Biochemist: The target is endoribonuclease YbeY from Chloroflexota: MSAYSIHLNVRRAYRPLVPSKRLKRAISQTLAAHQVRHGAALTLIVTDDQTVQQLNRAHRGVDAPTDILSFPSEPFSEELAQEMLAVAEQAGALSPEIGAELQPYLGDLIIALPYTQRHAAELGHSLEDELVLLVIHGTLHLLGYDHDNAENQARMWQKQTELLTALGITKLKIPHFPLGESHEGTAD

The starting minibinder is: SVEERKERARKAFRRTLTLLGKLRALLNRAVPPGSEAARRIDETLSEARNEAIQVFAAVIPEIERAAQ

Here is the predicted structure of the unmutated complex.
């Protein structure tokens, strides 16, 4: 049982290809390595290429395929958050006590499965190992890592390598995320 | 400007994803883990998230077309 709340939303056709327990373990180990508070939550979405490419265009202005996008949690104003809780309470959906103990929400990761499968094959990587790399990479983005310059890239890739090695994955080509390219949802 | 309107749409989308994630966590605390209610919460919010993604993907091109 994981100390973290990791929700997978996998398009039905792709469920046989996604090693859900392995991905949740990789995400959990990434969070634990950063001492993230237990109960922290994130959502992993595994979907088609068209959806991810459309999001890449809409969010980054880049009309090109990509394997993963990251959307870190975006804060609400305190006023709006209080209004939302008040409405839910008045409708009988929530109690005030539940709202006071909210777990941290880290954000969303969105993977293009068919693109990832092709890209993994081009690099000589198994799909499962590639997905593990992507969720580690995306989770590090949700934790504030970036590869927007050489110093940040070195720090991020060192952590990626450490986590992959701890999971028994040692033969992936790490710099297939180009320097200066930001995945969506991160502050660059 | 067009770029300002697009950036406001992008921020609104990020807030929507955050809202759905927080709401899932909040509602799931109100019900037993693994219950039918928990499954319905997860299913409903997943559907809402997918719809939000489709709306956002369409909105940016519409903003751009409106500026022509």
């Amino acid at each position: 049982m994981s100390a973290y709340s990791i929700h997978l939303n996998v398009r039905r056709a792709y469920r046989p290809l996604v090693p859900s327990k392995r991905l949740k373990r990789a995400i959990s180990q990434t969070l634990a390595a950063h001492q993230v508070r237990h109960g922290a939550a994130l959502t992993l979405i595994v979907t088609d290429d068209q959806t991810v490419q459309q999001l890449n265009r809409a969010h980054r202005g880049v009309d090109a395929p990509t394997d993963i996008l990251s959307f870190p949690s975006e804060p609400f104003s305190e006023e709006l958050a209080q209004e939302m809780l008040a409405v839910a309470e008045q409708a009988g959906a929530l109690s005030p006590e539940i709202g006071a103990e909210l777990q941290p929400y880290l954000g969303d990761l969105i993977i293009a499965l068919p693109y990832t499968q092709r890209h993994a094959a081009e690099l000589g990587h198994s799909l499962e190992d590639e997905l593990v790399l992507l969720v580690i990479h995306g989770t590090l983005h949700l934790l504030g890592y970036d590869h927007d310059n050489a110093e940040n890239q070195a720090r991020m890739w060192q952590k990626q390598t450490e986590l992959l090695t701890a999971l028994g994955i040692t033969k992936l080509k790490i710099p297939h995320f180009p320097l200066g390219e930001s995945h969506e949802g991160t502050a660059d | 400007s067009v770029e300002e309107r697009k950036e406001r749409a992008r921020k609104a989308f990020r807030r929507t994803l955050t809202l759905l994630g927080k709401l899932r966590a909040l509602l799931n605390r109100a019900v037993p883990p693994g219950s039918e209610a928990a499954r319905r919460i997860d299913e409903t919010l997943s559907e809402a998230r997918n719809e939000a993604i489709q709306v956002f993907a369409a909105v940016i091109p519409e903003i751009e077309r409106a500026a022509q």

Structural biologist: Every structure and binding effect we discuss is computed rather than measured.

Biochemist: The first step is R14Y. The binder's R14 lies against target H59 and forms a salt bridge with target E74. What happens?

Structural biologist: The variant is predicted to bind far more weakly. Tyrosine hydrogen-bonds to target H59 and the G185 backbone, but these bonds apparently cannot replace the charge pair with E74.

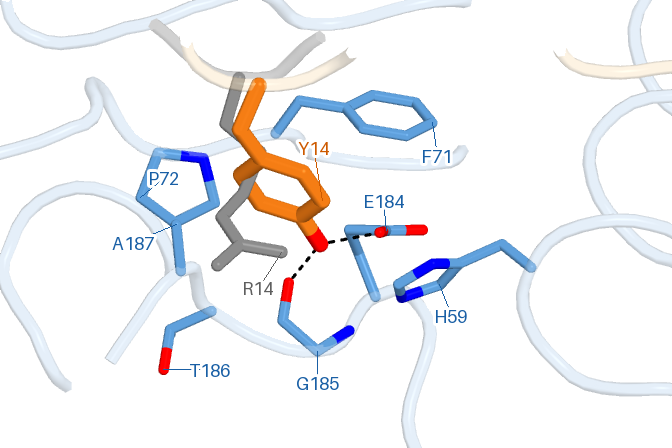
R14Y beside target H59, F71 and G185, with the old side chain gray, the new one orange and target residues blue. Each close-up shows one of several predicted models, with close polar atoms joined by dashes; the text goes by what most predictions agree on, which may be fewer bonds.

Biochemist: What about F13W? The phenylalanine rests on target L55 and F71.

Structural biologist: It is predicted to impair binding severely. Tryptophan meets the same residues, so the contacts don't explain the loss; its larger ring may fit poorly.

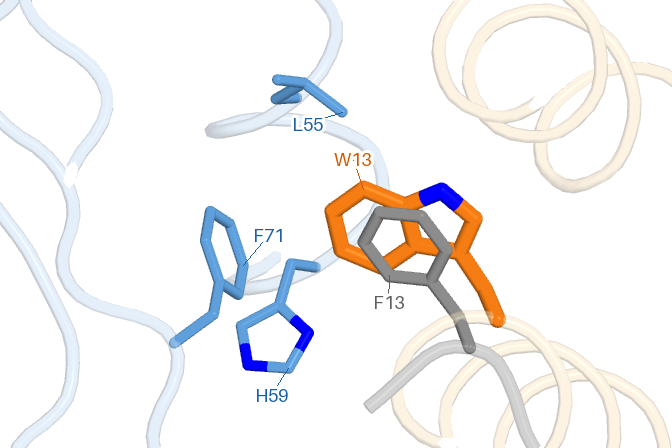
F13W with target L55, H59 and F71.

Biochemist: And K22I, where lysine lies along target F76 and Y105?

Structural biologist: Predicted binding is about the same, so K22 stays. Isoleucine keeps only the Y105 contact, suggesting that the other is dispensable here.

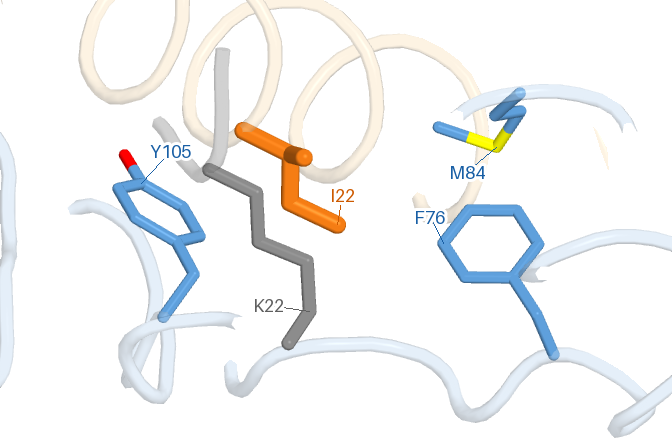
K22I near target F76, M84 and Y105.

Biochemist: Binder T18 touches target S73, F76 and Y105 and hydrogen-bonds to the E74 backbone. How does T18L fare?

Structural biologist: It is predicted to bind more weakly. Leucine reaches target S77, E78 and A81 but has no hydroxyl for that bond. Binder K11 and R15 also leave target E74, so threonine probably helps seat this loop.

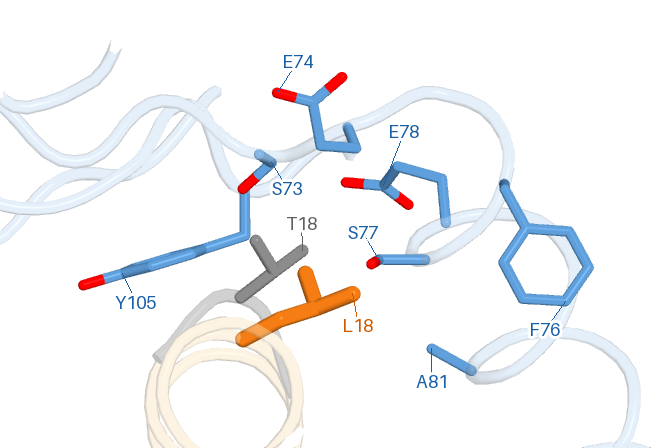
T18L among target S73, E74, F76, S77 and Y105.

Biochemist: What does L26M do? The leucine contacts target L102.

Structural biologist: It leaves predicted binding essentially unchanged and is not kept. Methionine meets target A88 instead, seemingly an even hydrophobic trade.

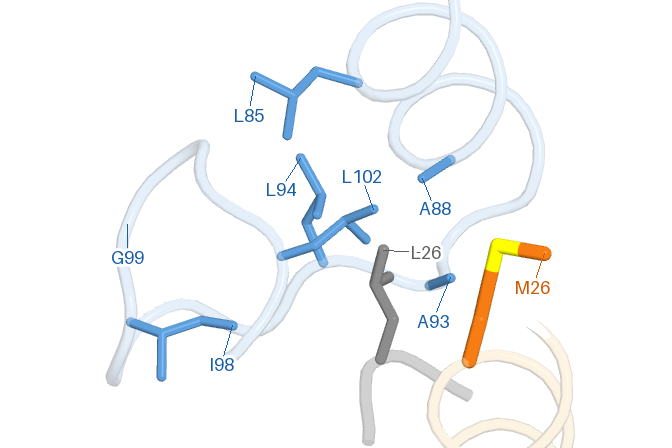
L26M with target A88, L94 and L102.

Biochemist: Next is R15Q. The arginine touches target E74 and hydrogen-bonds to the P75 backbone.

Structural biologist: This is predicted to improve binding, and the variant becomes the incumbent, our best design so far. Glutamine preserves both interactions and adds target F76, so a shorter polar side chain may fit this loop more closely.

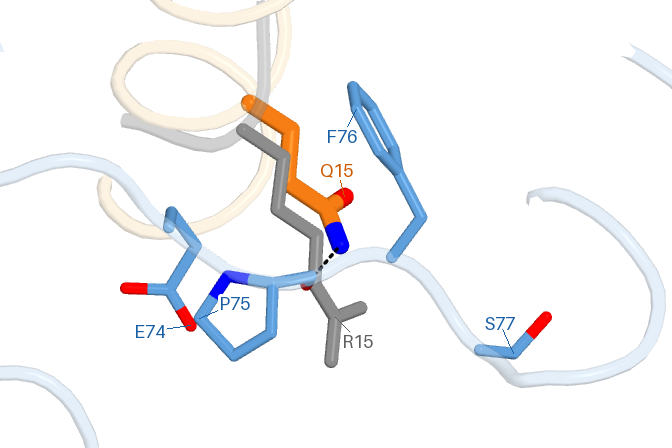
R15Q beside target E74, P75 and F76.

Biochemist: On that background, what about L17H? The leucine sits against target F71 and D108.

Structural biologist: Much weaker binding is predicted. Histidine hydrogen-bonds to D108 but loses F71, suggesting that hydrophobic contact with the ring is worth more than a polar partner for the acid.

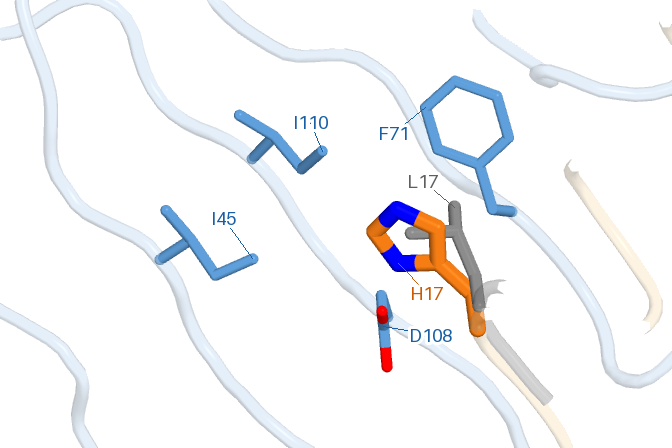
L17H near target F71 and D108.

Biochemist: And F13N, at the ring that meets target L55 and F71?

Structural biologist: It is predicted to impair binding greatly. No reliable bound arrangement emerges, so I can't describe new contacts. A small amide is presumably a poor match for that hydrophobic patch.

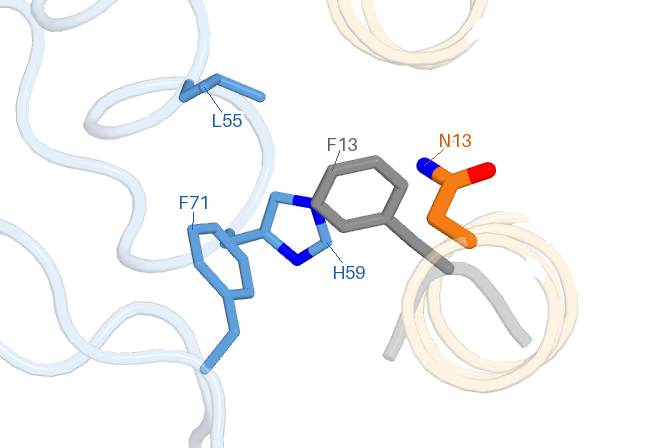
F13N with target L55, H59 and F71.

Biochemist: How does F13L do against the same pair?

Structural biologist: It too is predicted to bind far more weakly. Leucine only grazes the patch, and binder L17 and R49 lose target D108. Together, the three substitutions suggest that the site needs phenylalanine's shape as well as its hydrophobicity.

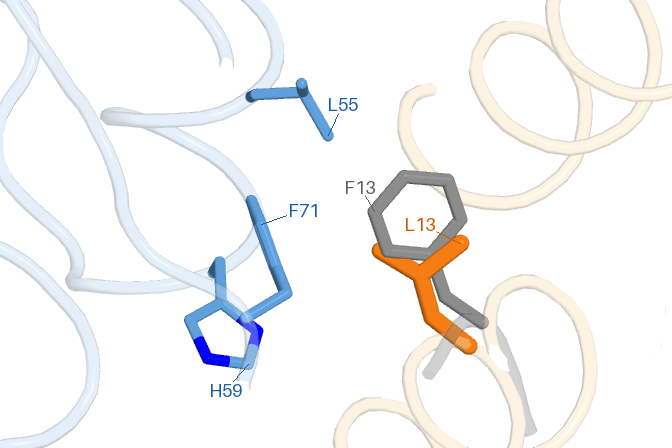
F13L with target L55, H59 and F71.

Biochemist: Binder K11 touches target E74. What comes of K11R?

Structural biologist: Predicted binding hardly moves, and K11 stays. Arginine adds a salt bridge to E74, while binder S46 loses its hydrogen bond to target N9; the two may offset each other.

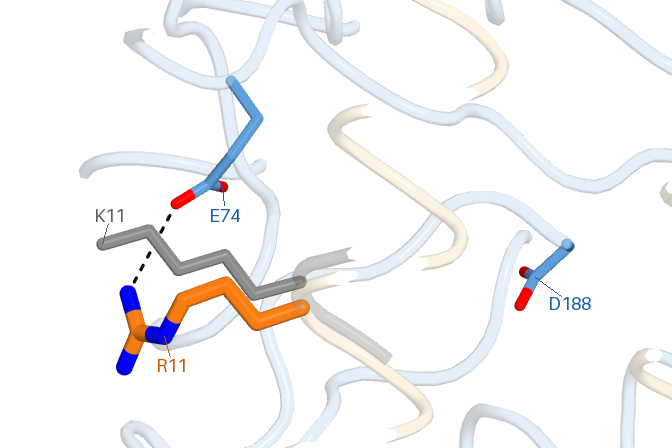
K11R near target E74 and D188.

Biochemist: On the binder's second helix, F56 covers target L55, A58 and H59. What about F56Y?

Structural biologist: No real change in binding is predicted, so the incumbent stands. Tyrosine keeps those contacts and hydrogen-bonds to H59, which suggests the ring does most of the work.

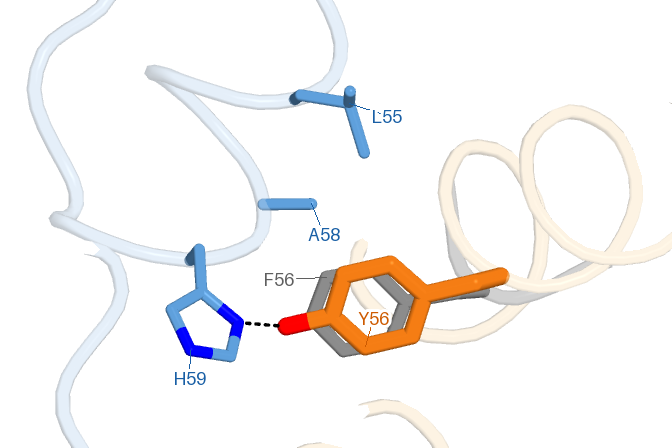
F56Y beside target L55, A58 and H59.

Biochemist: R24D reverses a charge. The arginine touches target H7 and hydrogen-bonds to target S5.

Structural biologist: It is predicted to bind about equally well and is not carried forward. Aspartate touches and hydrogen-bonds to H7, so this strand seems to accept either charge.

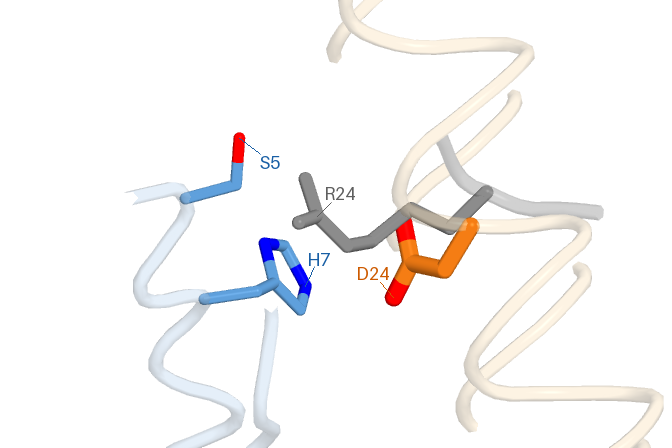
R24D with target S5 and H7.

Biochemist: What about A57I? The alanine just brushes target Q54 and A58.

Structural biologist: The variant is predicted to bind more tightly and becomes the incumbent, retaining R15Q. Isoleucine settles against target T51, Q54 and L55, probably filling space along that helix which a methyl group leaves empty. Binder R14 also gains a hydrogen bond to target H59.

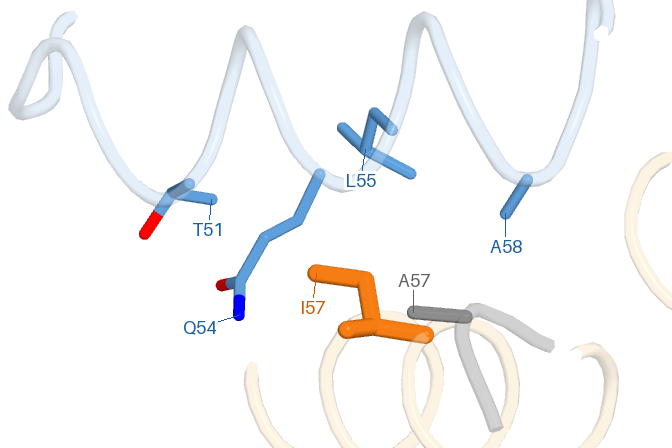
A57I among target T51, Q54, L55 and A58.

Biochemist: And G21K, where glycine makes only faint contact with target Y105?

Structural biologist: That is predicted to impair binding sharply. Lysine reaches target A41 and Y105 and hydrogen-bonds to T43, while binder R49 loses target T43 and D108. A long, charged side chain may crowd this spot.

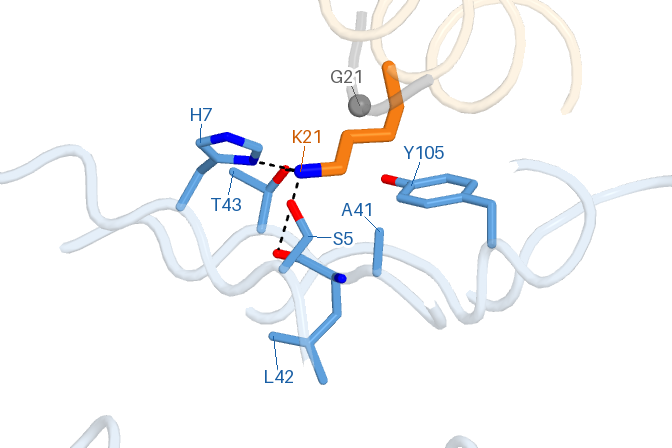
G21K near target A41, T43 and Y105.

Biochemist: How does K11R fare on the present incumbent, where lysine still touches target E74?

Structural biologist: Again predicted binding stays level, and lysine remains. Arginine contacts E74 without a salt bridge this time; either basic residue seems adequate.

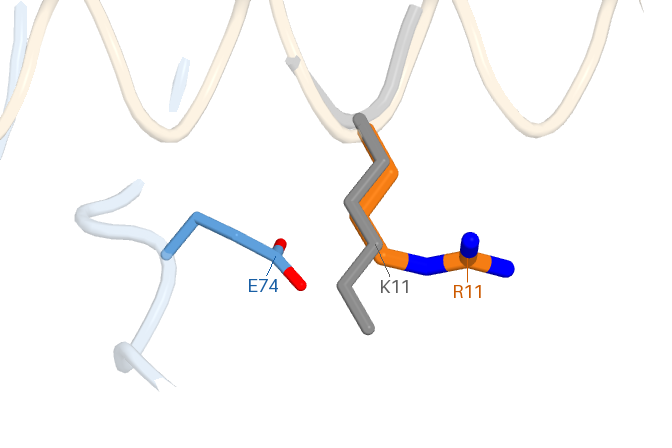
K11R beside target E74.

Biochemist: Binder R49 lies over target T43 and I45 and forms a salt bridge with D108. What does R49Q do?

Structural biologist: It is predicted to improve binding and joins the incumbent. Glutamine gives up all those contacts and hydrogen-bonds to target N9, which binder S46 now rests against too. A compact, neutral amide may suit these strands better, since partly burying a charge can cost more than a salt bridge repays.

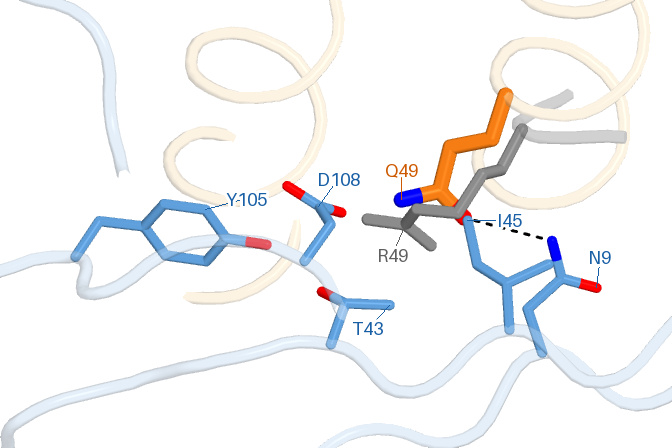
R49Q with target N9, T43, I45 and D108.

Biochemist: And I57F, where isoleucine meets target T51, Q54 and L55?

Structural biologist: The variant is predicted to bind far more weakly. Phenylalanine has the same partners, and binder L26 loses target A88, which hardly explains so large an effect. Perhaps there is room for a branched side chain but not a rigid ring.

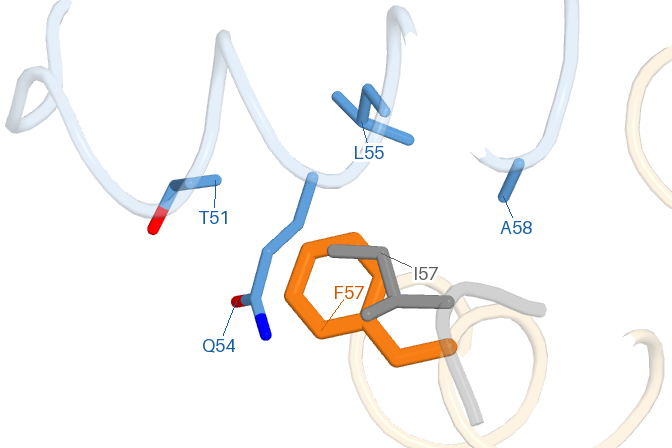
I57F among target T51, Q54, L55 and A58.

Biochemist: Which design is best overall?

Structural biologist: The one carrying R15Q, A57I and R49Q, which has a confidently modelled interface and is predicted to bind far more tightly than the start: SVEERKERARKAFRQTLTLLGKLRALLNRAVPPGSEAARRIDETLSEAQNEAIQVFIAVIPEIERAAQ

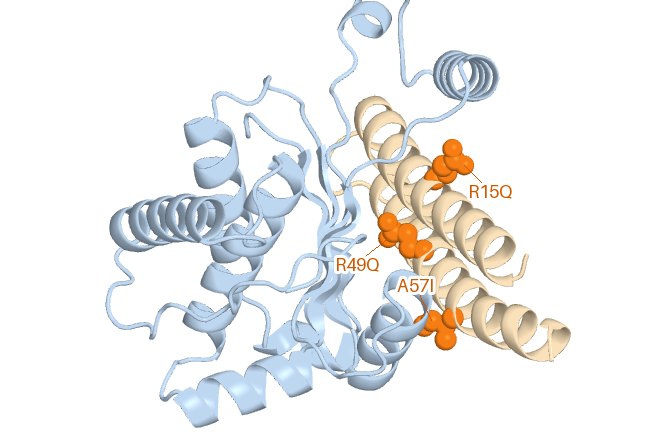
The whole final complex, with the target pale blue, the binder pale orange and the side chains from R15Q, R49Q and A57I as orange spheres.

Biochemist: So what does this target want from a binder?

Structural biologist: The predictions favor a closely fitted hydrophobic center: binder F13 on target L55 and F71, binder L17 on target F71, and binder I57 along the target helix bearing T51 and L55. Binder position 56 accepts phenylalanine or tyrosine.

Around that center, they favor particular polar groups: binder R14 paired with target E74, binder Q15 and T18 hydrogen-bonding to the target backbone at P75 and E74, and binder Q49 bonding to target N9. Binder positions 11, 22, 24 and 26 tolerate the one alternative tried at each.

On the binder, they argue against resizing F13, placing tyrosine at 14, histidine at 17 or leucine at 18, and adding the bulk of lysine at 21 or phenylalanine at 57. An extra hydrogen bond or salt bridge does not by itself mean tighter predicted binding.